Binder variants against a DUF192 domain protein from Pseudoalteromonas

The most distinctive residue of this site is a tryptophan on a strand of the target, a DUF192 domain-containing protein from Pseudoalteromonas. It sits close to a phenylalanine on the same stretch, a greasy loop leucine and a helix arginine. The binder is a nanobody. Structures and binding changes alike were computed by a model that scores predicted interfaces; nothing here was measured.

Target sequence: MTCSVFNHQLKTTAGHTVCNLFIANTWWLRLRGLLGRTLSENDGLLITPCNSVHMLGMRYAIDVIYLNKQNTIIKIVKNLRPWQFSACGKACKVIELSIKNGNTKTLKVGDNLIIE

Starting binder sequence: QVQLQESGGGLVQAGGSLRLSCAASGNIDGIYFLGWYRQAPGKEREFVAGIILGIPLAADSVKGRFTISRDNAKNTVYLQMNSLKPEDTAVYYCAAVKMSSYRMYWGQGTQVTVSS

Here is the predicted structure of the unmutated complex.
């Protein structure tokens, strides 16, 4: 492959990279679930506008970060399992991450993130 | 907006059968998922069975006992529940997701009670 579709980055305000990002749409998410594709440890999905996650047909768990318009973390859901669902009515962006991503351990509600 | 109307719940003895129906109405174009979740007292809502793009799926705990089917002309999904056990006692909720949206639509729920 000549380039990765994960060509955006999610970073902390201190400049630490959390993951590479792909801006996903509903059709891509549906196809991923049907094909059983997993996220690599350092990759993540950005879905916007969005305030909810449903794990319909998924075969693996994910971590979820909800952001407001200012990219402030307003909710973190760890280990969201297949067929589960989650929502955050105040969110306008959703970040989906591998449960193996080690760069998220220090993230807390109230932290600001940078999307490049 | 999608409206979901469940019917068919009730009281049944262990080993018995029930058939649940869920009719979808309103803006129903492009339904991606139509199916059933259930919630027992004190537990999280859990997946039971559903249809994703015509493909029927069921949770392992109900495979072989519950059968899901859909009448596309009526936009109605049926859950045939056989060999019922007291563990199947729960409120059963119809749920739907449209192809182009992240929102999960819910019915009001129907009580299924299985006595020993």
């Amino acid at each position: 492959m000549t380039c990765s579709v994960f060509n955006h980055q999610l970073k902390t305000t201190a400049g630490h990279t959390v993951c590479n990002l792909f801006i996903a749409n509903t059709w891509w998410l549906r196809l991923r679930g049907l094909l059983g594709r997993t996220l690599s440890e350092n990759d993540g999905l950005l879905i916007t506008p969005c305030n909810s996650v449903h794990m319909l047909g998924m075969r693996y768990a994910i971590d979820v970060i909800y952001l407001n318009k200012q990219n402030t973390i307003i909710k973190i859901v760890k280990n969201l399992r297949p067929w589960q669902f989650s929502a955050c009515g105040k969110a306008c962006k959703v970040i989906e991450l591998s449960i193996k991503n080690g760069n998220t351990k220090t993230l807390k509600v109230g932290d600001n993130l940078i999307i490049e | 907006q999608v409206q979901l109307q469940e019917s068919g719940g009730g009281l049944v003895q262990a080993g018995g059968s029930l058939r649940l129906s869920c009719a979808a109405s309103g803006n129903i174009d492009g339904i991606y998922f139509l199916g059933w979740y259930r919630q027992a007292p004190g537990k999280e809502r859990e997946f039971v069975a559903g249809i994703i793009l015509g493909i029927p799926l069921a949770a392992d705990s109900v495979k072989g006992r519950f059968t899901i089917s859909r009448d596309n002309a009526k936009n109605t999904v049926y859950l045939q529940m056989n060999s019922l056990k007291p563990e199947d006692t729960a409120v059963y909720y119809c749920a739907a997701v449209k192809m182009s949206s992240y929102r999960m639509y819910w019915g009001q729920g129907t009580q299924v009670t299985v006595s020993s």

Residues are numbered sequentially along each chain shown, so binder numbers do not follow an antibody scheme. The tryptophan is W83, the phenylalanine F85, the leucine L56 and the arginine R30. In the starting design, the binder's F47, I52 and L57 lay against W83, while Y37, R45, M104 and W106 covered F85. Its third loop, CDR3, ran beside the helix carrying T26 and R30 and the strand carrying S52 and H54. Each variant below was compared with the best design so far.

The first variant carried F33W, Y102L and R103S. F33, in CDR1, rested on the target's L56. Y102, in CDR3, reached T26, L29, I47 and C50, with hydrogen bonds to T26 and S52, and R103 only grazed S52. The variant was a drop: it was predicted to bind the target far worse. The model found no placement it trusted, so there were no new contacts to read. Tryptophan may have been too bulky beside L56, but the three edits were not separated.

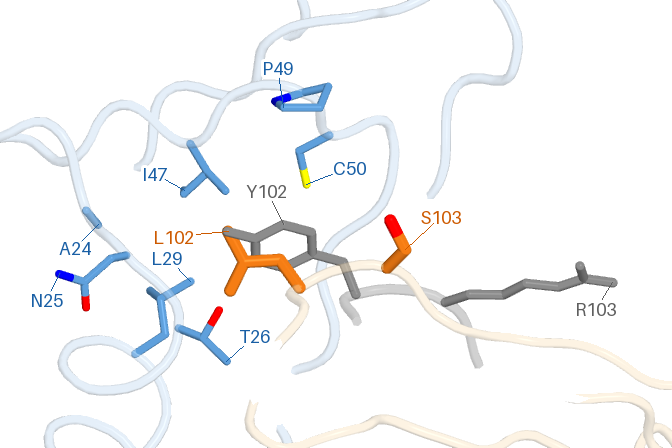
Close-up of Y102L and R103S by the target's T26, L29 and C50, with old side chains gray, new ones orange and target residues blue. Here and below, any dashes link polar atoms that lie close in one sampled model; a bond that most other predictions lack is treated as absent in the text.

Next came Y32V, I52V and Y102N. Y32, in CDR1, lay over the target's R30 and L56; I52, in CDR2, sat between L56 and W83; Y102 held the T26 side of the site. Carrying Y32V, I52V and Y102N, the binder was predicted to attach to the target far less firmly. Its position could not be modelled reliably. A likely factor is the aromatic ring lost at position 32, which valine cannot replace.

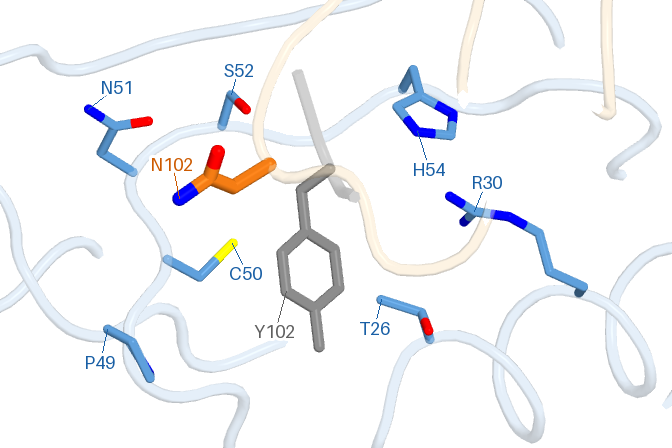
Close-up of Y102N near the target's T26, C50 and S52, with the variant laid onto the earlier design's pose.

Another variant combined V97T, S100T and M104A, all in CDR3. V97 touched the target's H54 and L56, S100 brushed T26, and M104 covered F85. With these edits, the binder appeared, in the prediction, to bind the target much less tightly. No dependable arrangement emerged. Alanine is much smaller than methionine and probably left F85 poorly covered, though the other two edits may have mattered as well.

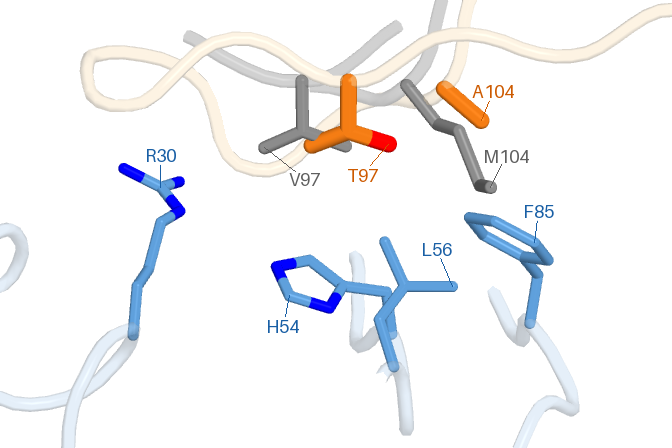
Close-up of V97T and M104A near the target's H54, L56 and F85.

Y32R, V97L and M99Y were then tried together. Y32 and V97 met the target as before, while M99 lay against W27 and R30 and its backbone made a hydrogen bond to T26. The variant was a drop, predicted to bind the target far worse. The model could not place it with confidence. R32 would put a positive charge beside the target's own positive R30, a plausible source of repulsion.

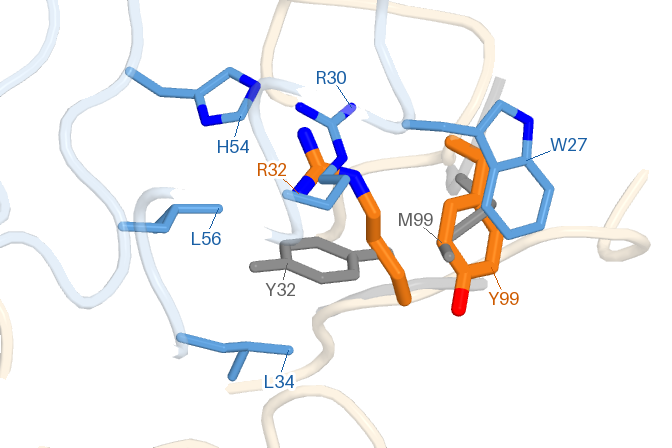
Close-up of Y32R and M99Y near the target's W27, R30 and L56, with the variant laid onto the earlier design's pose.

The following variant held Y32Q, K98Q and Y102M. K98 made a hydrogen bond to the target's R30 through its backbone, not its side chain; Y32 lay on R30 and L56, and Y102 on the T26 side. Carrying these edits, the binder was predicted to attach to the target far less firmly. Again there was no trustworthy interface. Glutamine is polar but has no ring, so it probably made a poor substitute for Y32.

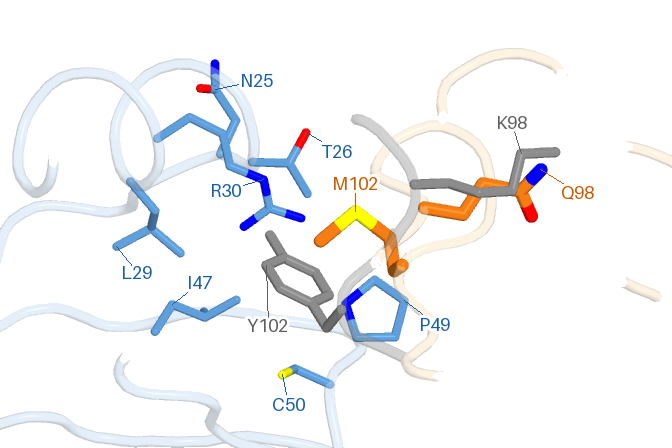
Close-up of Y102M and K98Q near the target's T26, R30 and C50, with the variant laid onto the earlier design's pose.

F33I, S100K and Y102E came next, replacing the ring on the target's L56, the small serine near T26 and the tyrosine bonded to T26 and S52. With them, the binder appeared to bind the target much less tightly, according to the prediction. The modelled position was too uncertain to yield contacts. Isoleucine is greasy but lacks the flat ring of F33, which may have weakened the cover on L56.

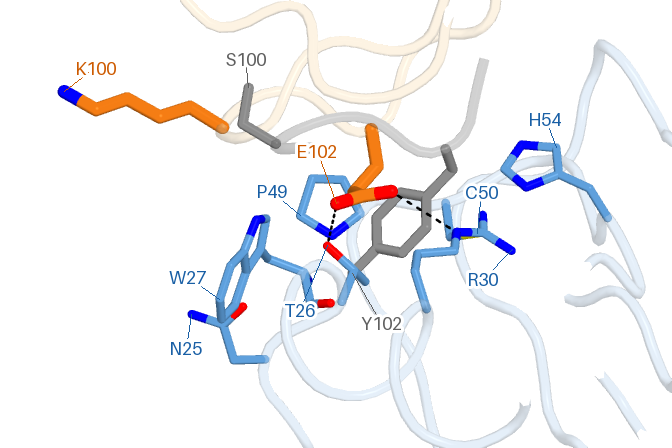
Close-up of Y102E and S100K near the target's T26, R30 and C50.

The next edits were F33V, I52T and K98R. F33 touched the target's L56, I52 touched L56 and W83, and K98 offered its backbone to R30. This variant was a drop, predicted to bind the target far worse. No clear placement survived. Threonine brings a polar group into the greasy spot between L56 and W83, which may have been part of the trouble.

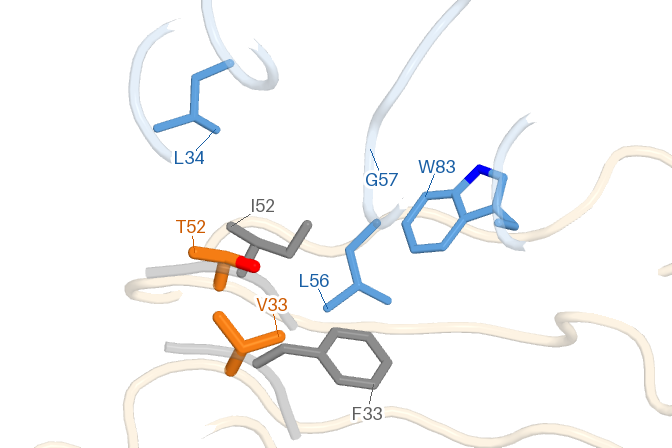
Close-up of I52T and F33V near the target's L56 and W83, with the variant laid onto the earlier design's pose.

F33L, V97R and Y102N followed. F33 and V97 both met the target's L56, V97 also touched H54, and Y102 kept its place by T26 and S52. Carrying them, the binder was predicted to attach to the target far less firmly. The model did not commit to a pose. A charged arginine is an awkward replacement for valine against L56, though this was only one of three edits.

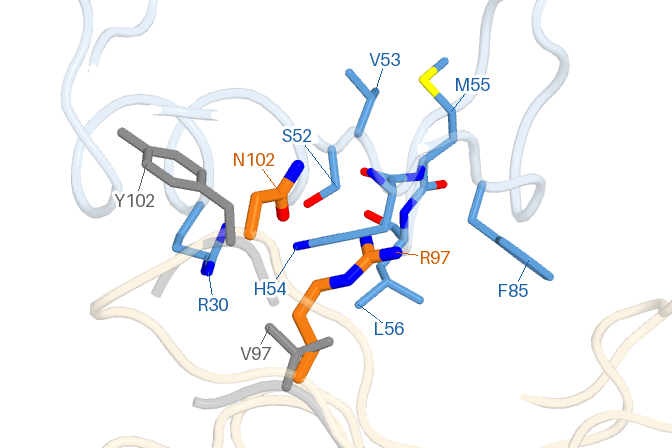
Close-up of Y102N and V97R near the target's S52, H54 and L56, with the variant laid onto the earlier design's pose.

K98W, S101E and Y102N were the edits in the next variant. K98 and S101 each made a backbone hydrogen bond to the target's R30, and Y102 had its broad contact with T26, L29, I47 and C50. With these edits, the binder appeared to bind the target more tightly in the prediction, and all three were carried forward. W98 and E101 kept their backbone bonds to R30. N102 kept its backbone bond to S52 but touched only C50 besides, and M99 lost its bond to T26. Y37 and M104 newly reached L56. The loop had become less positive near R30, which may have helped; no single edit can be credited.

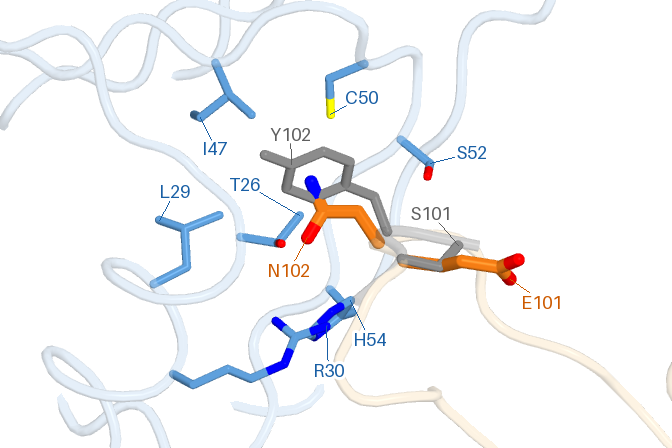
Close-up of Y102N and S101E near the target's T26, R30 and S52.

On that design, Y32I, M99E and N102H were tried. Y32 now lay on the target's R30, H54 and L56, M99 on W27 and R30, and N102 on C50 with its backbone bonded to S52. The variant was a drop, predicted to bind the target far worse. No reliable interface was modelled. E99 swaps a greasy side chain for a charged one beside W27, a possible reason.

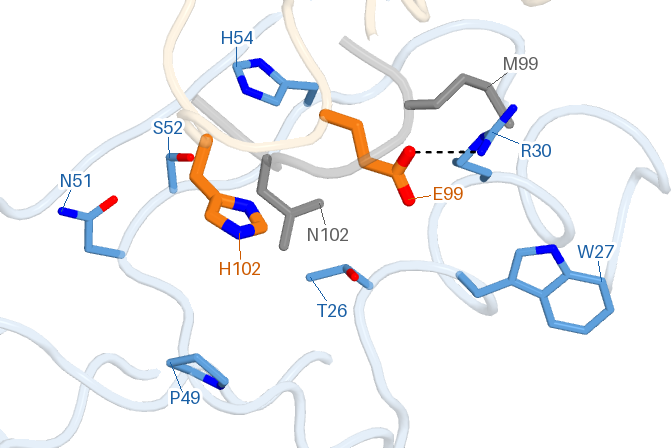
Close-up of N102H and M99E near the target's W27, R30 and S52.

Y32R, I55F and M104L were next. Y32 held its place on the target's R30, H54 and L56; I55, in CDR2, had no steady contact; M104 touched L56 and F85. Carrying this set, the binder was predicted to attach to the target far less firmly. Its placement was not credible enough to interpret. As before, an arginine at position 32 would bring two positive charges together at R30.

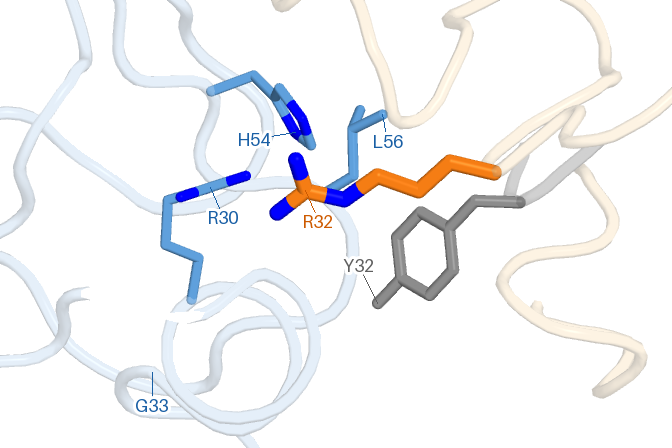
Close-up of Y32R near the target's R30, H54 and L56.

Another variant had L57W, V97Y and E101Q. L57 lay against the target's W83, V97 against H54 and L56, and E101 bonded to R30 through its backbone. With these edits, the binder appeared to bind the target about as tightly, so far as the model could tell, and they were not carried forward. W57 kept W83 and added the target's G57 and R59, and Y97 kept both its contacts. F33 gained W83 and N102 gained a bond to S52, but Q101 and W98 lost their bonds to R30, Y37 let go of L56 and R45 of F85. Gains and losses probably offset each other.

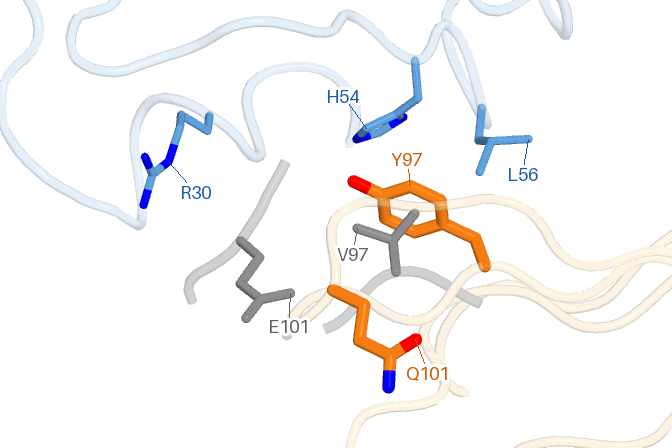
Close-up of V97Y and E101Q near the target's R30, H54 and L56.

F33E, S100L and R103N were then combined. F33 rested on the target's L56, while S100 and R103 made only passing contact with T26 and S52. The variant was a drop, predicted to bind the target far worse. The model lost its grip on where the binder sat. A negative glutamate is poorly suited to greasy L56, the likeliest of several possible causes.

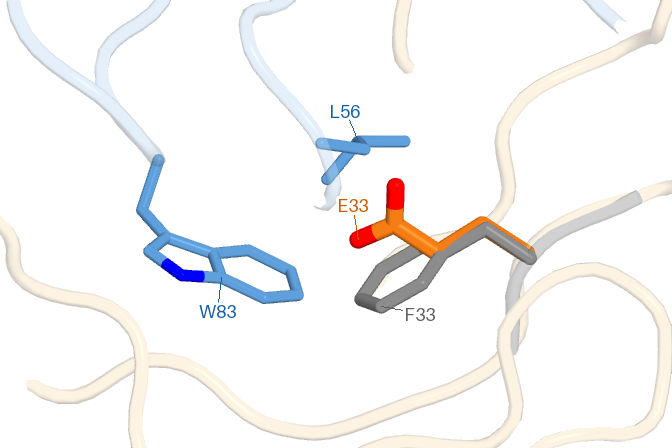
Close-up of F33E near the target's L56 and W83, with the variant laid onto the earlier design's pose.

S100T, R103L and M104P made up the next variant. S100 and R103 were again at the margins, near the target's T26 and S52, and M104 covered L56 and F85. Carrying the three, the binder was predicted to attach to the target more firmly, and all were carried forward. L103 now lay against S52 and A87, P104 kept F85 but not L56, and T100 skimmed R30. F33 reached W83, V97 moved from H54 to F85, and the N102 side chain bonded to the backbone of S52. Y37 lost L56 and R45 lost F85. Leucine's greasy contact with A87 may have helped, but the edits were not tested apart.

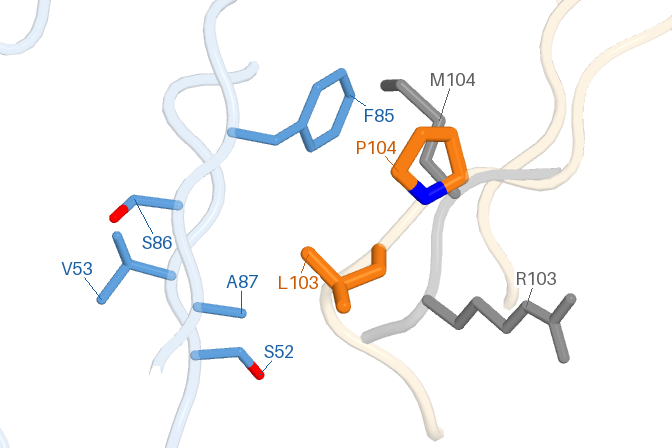
Close-up of R103L and M104P near the target's S52, F85 and A87, with the old binder laid onto the new pose.

E101W, L103I and P104A were tried on this design. E101 bonded to the target's R30 through its backbone, L103 lay on S52 and A87, and P104 on F85. With them, the binder appeared to bind the target much less tightly, on the model's reckoning. No firm pose was found. A104 is smaller than proline and would offer F85 less surface, one possible contribution.

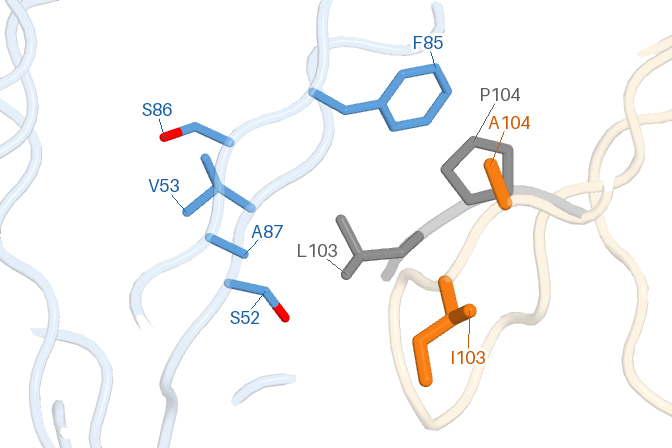
Close-up of L103I and P104A near the target's S52, F85 and A87, with the variant laid onto the earlier design's pose.

Next were Y32P, F33L and N102Q. Y32 lay on the target's R30, H54 and L56, F33 on L56 and W83, and N102 held S52 by hydrogen bonds and also touched H54. The variant was a drop, predicted to bind the target far worse. The model gave no position worth reading. Two neighbouring aromatic rings were removed at once, which probably stripped cover from L56.

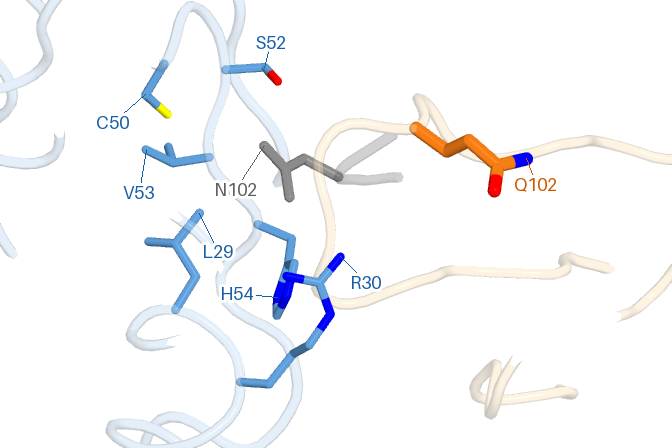
Close-up of N102Q near the target's R30, S52 and H54, with the variant laid onto the earlier design's pose.

L53T, L57F and N102D followed. L53, in CDR2, just met the target's L34; L57 lay against W83; N102 was bonded to S52, including its backbone. Carrying these edits, the binder was predicted to attach to the target less firmly, though the pose held. T53 had no steady contact, and F57 stayed on W83. D102 kept one bond to S52 and touched V53 and H54, but its side chain no longer bonded to the S52 backbone. Y32 lost R30 and H54, and M99 lost its backbone bond to R30. Replacing a neutral amide with a charged acid may explain the weaker hold on S52.

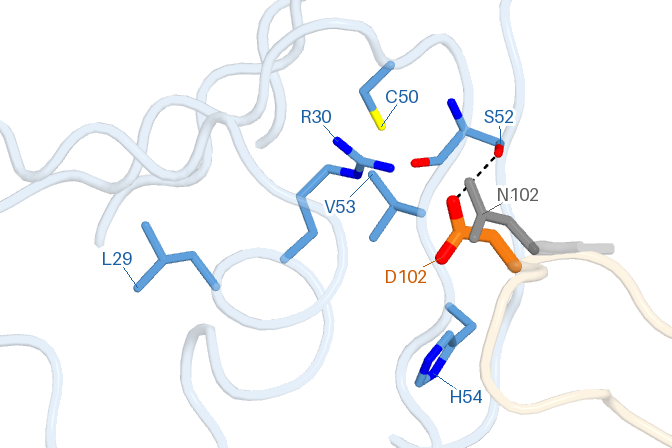
Close-up of N102D near the target's R30, S52 and H54.

I28T, Y32F and I52L came together next. I28, in CDR1, had no steady contact; Y32 lay on the target's R30, H54 and L56; I52 touched L34, L56 and W83. With these edits, the binder appeared to bind the target about as tightly in the prediction, and none was carried forward. F32 kept all three contacts, L52 lost W83, L53 gained L34, and E101 lost its bond to R30. Phenylalanine keeps the ring without the hydroxyl, so the ring seems to be what matters at position 32.

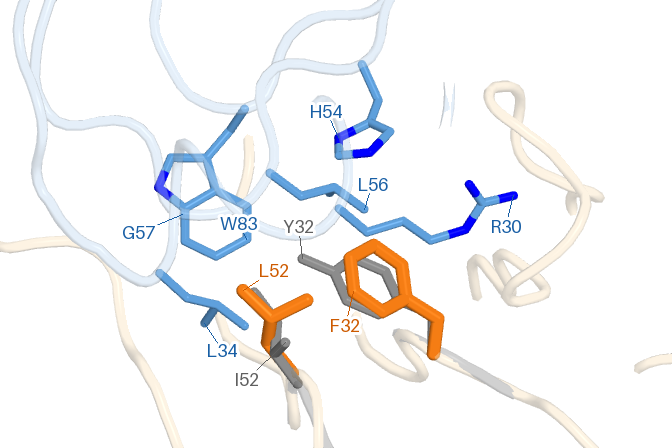
Close-up of Y32F and I52L near the target's R30, L56 and W83.

L57Y was made alone. L57, in CDR2, lay against the target's W83. The variant was a keeper, predicted to bind the target better, and the edit was carried forward. Y57 still lay against W83, so the list of contacts does not explain the gain. Tyrosine's aromatic ring, with a polar hydroxyl, may simply suit W83 better than leucine does.

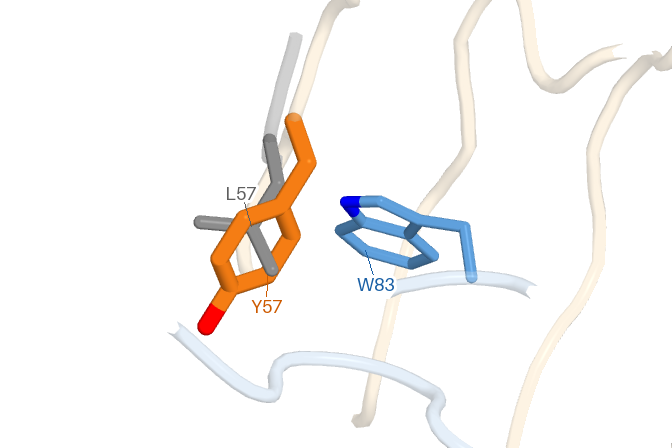
Close-up of L57Y against the target's W83.

That L57Y variant was the best overall. It differs from the starting design by L57Y, K98W, S100T, S101E, Y102N, R103L and M104P, and was predicted to bind far better than the start, with a confident interface.

Final binder sequence: QVQLQESGGGLVQAGGSLRLSCAASGNIDGIYFLGWYRQAPGKEREFVAGIILGIPYAADSVKGRFTISRDNAKNTVYLQMNSLKPEDTAVYYCAAVWMTENLPYWGQGTQVTVSS

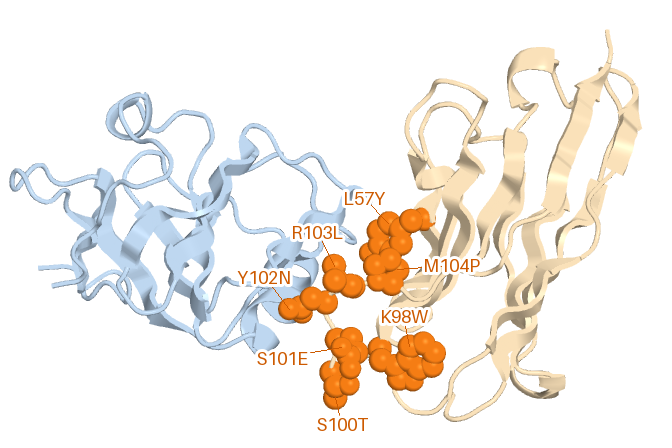
The whole final complex, with the target pale blue, the binder pale orange and the side chains that differ from the start shown as orange spheres.

What this target wants, as far as the predictions go, is a greasy, largely aromatic surface over L56, W83 and F85, with hydrogen bonds at R30 and S52. They favor an aromatic ring at binder position 32, where phenylalanine did as well as tyrosine in a mixed variant, and phenylalanine at 33, where every replacement tried came with a large loss. Position 52 appears to want isoleucine or leucine. Tyrosine at 57 has the clearest support, because it was tested alone.

In CDR3, the predictions favor valine at 97, asparagine at 102, leucine at 103 and proline at 104, with glutamate at 101 beside R30. These rest on edits made together, and N102 also appeared in two variants that fared badly, so its value may depend on its neighbours. The things to avoid are arginine at 32, charge at 33 or 97, a polar threonine at 52, and alanine at 104. Each of those was tried only in company, so they are cautions, not rules.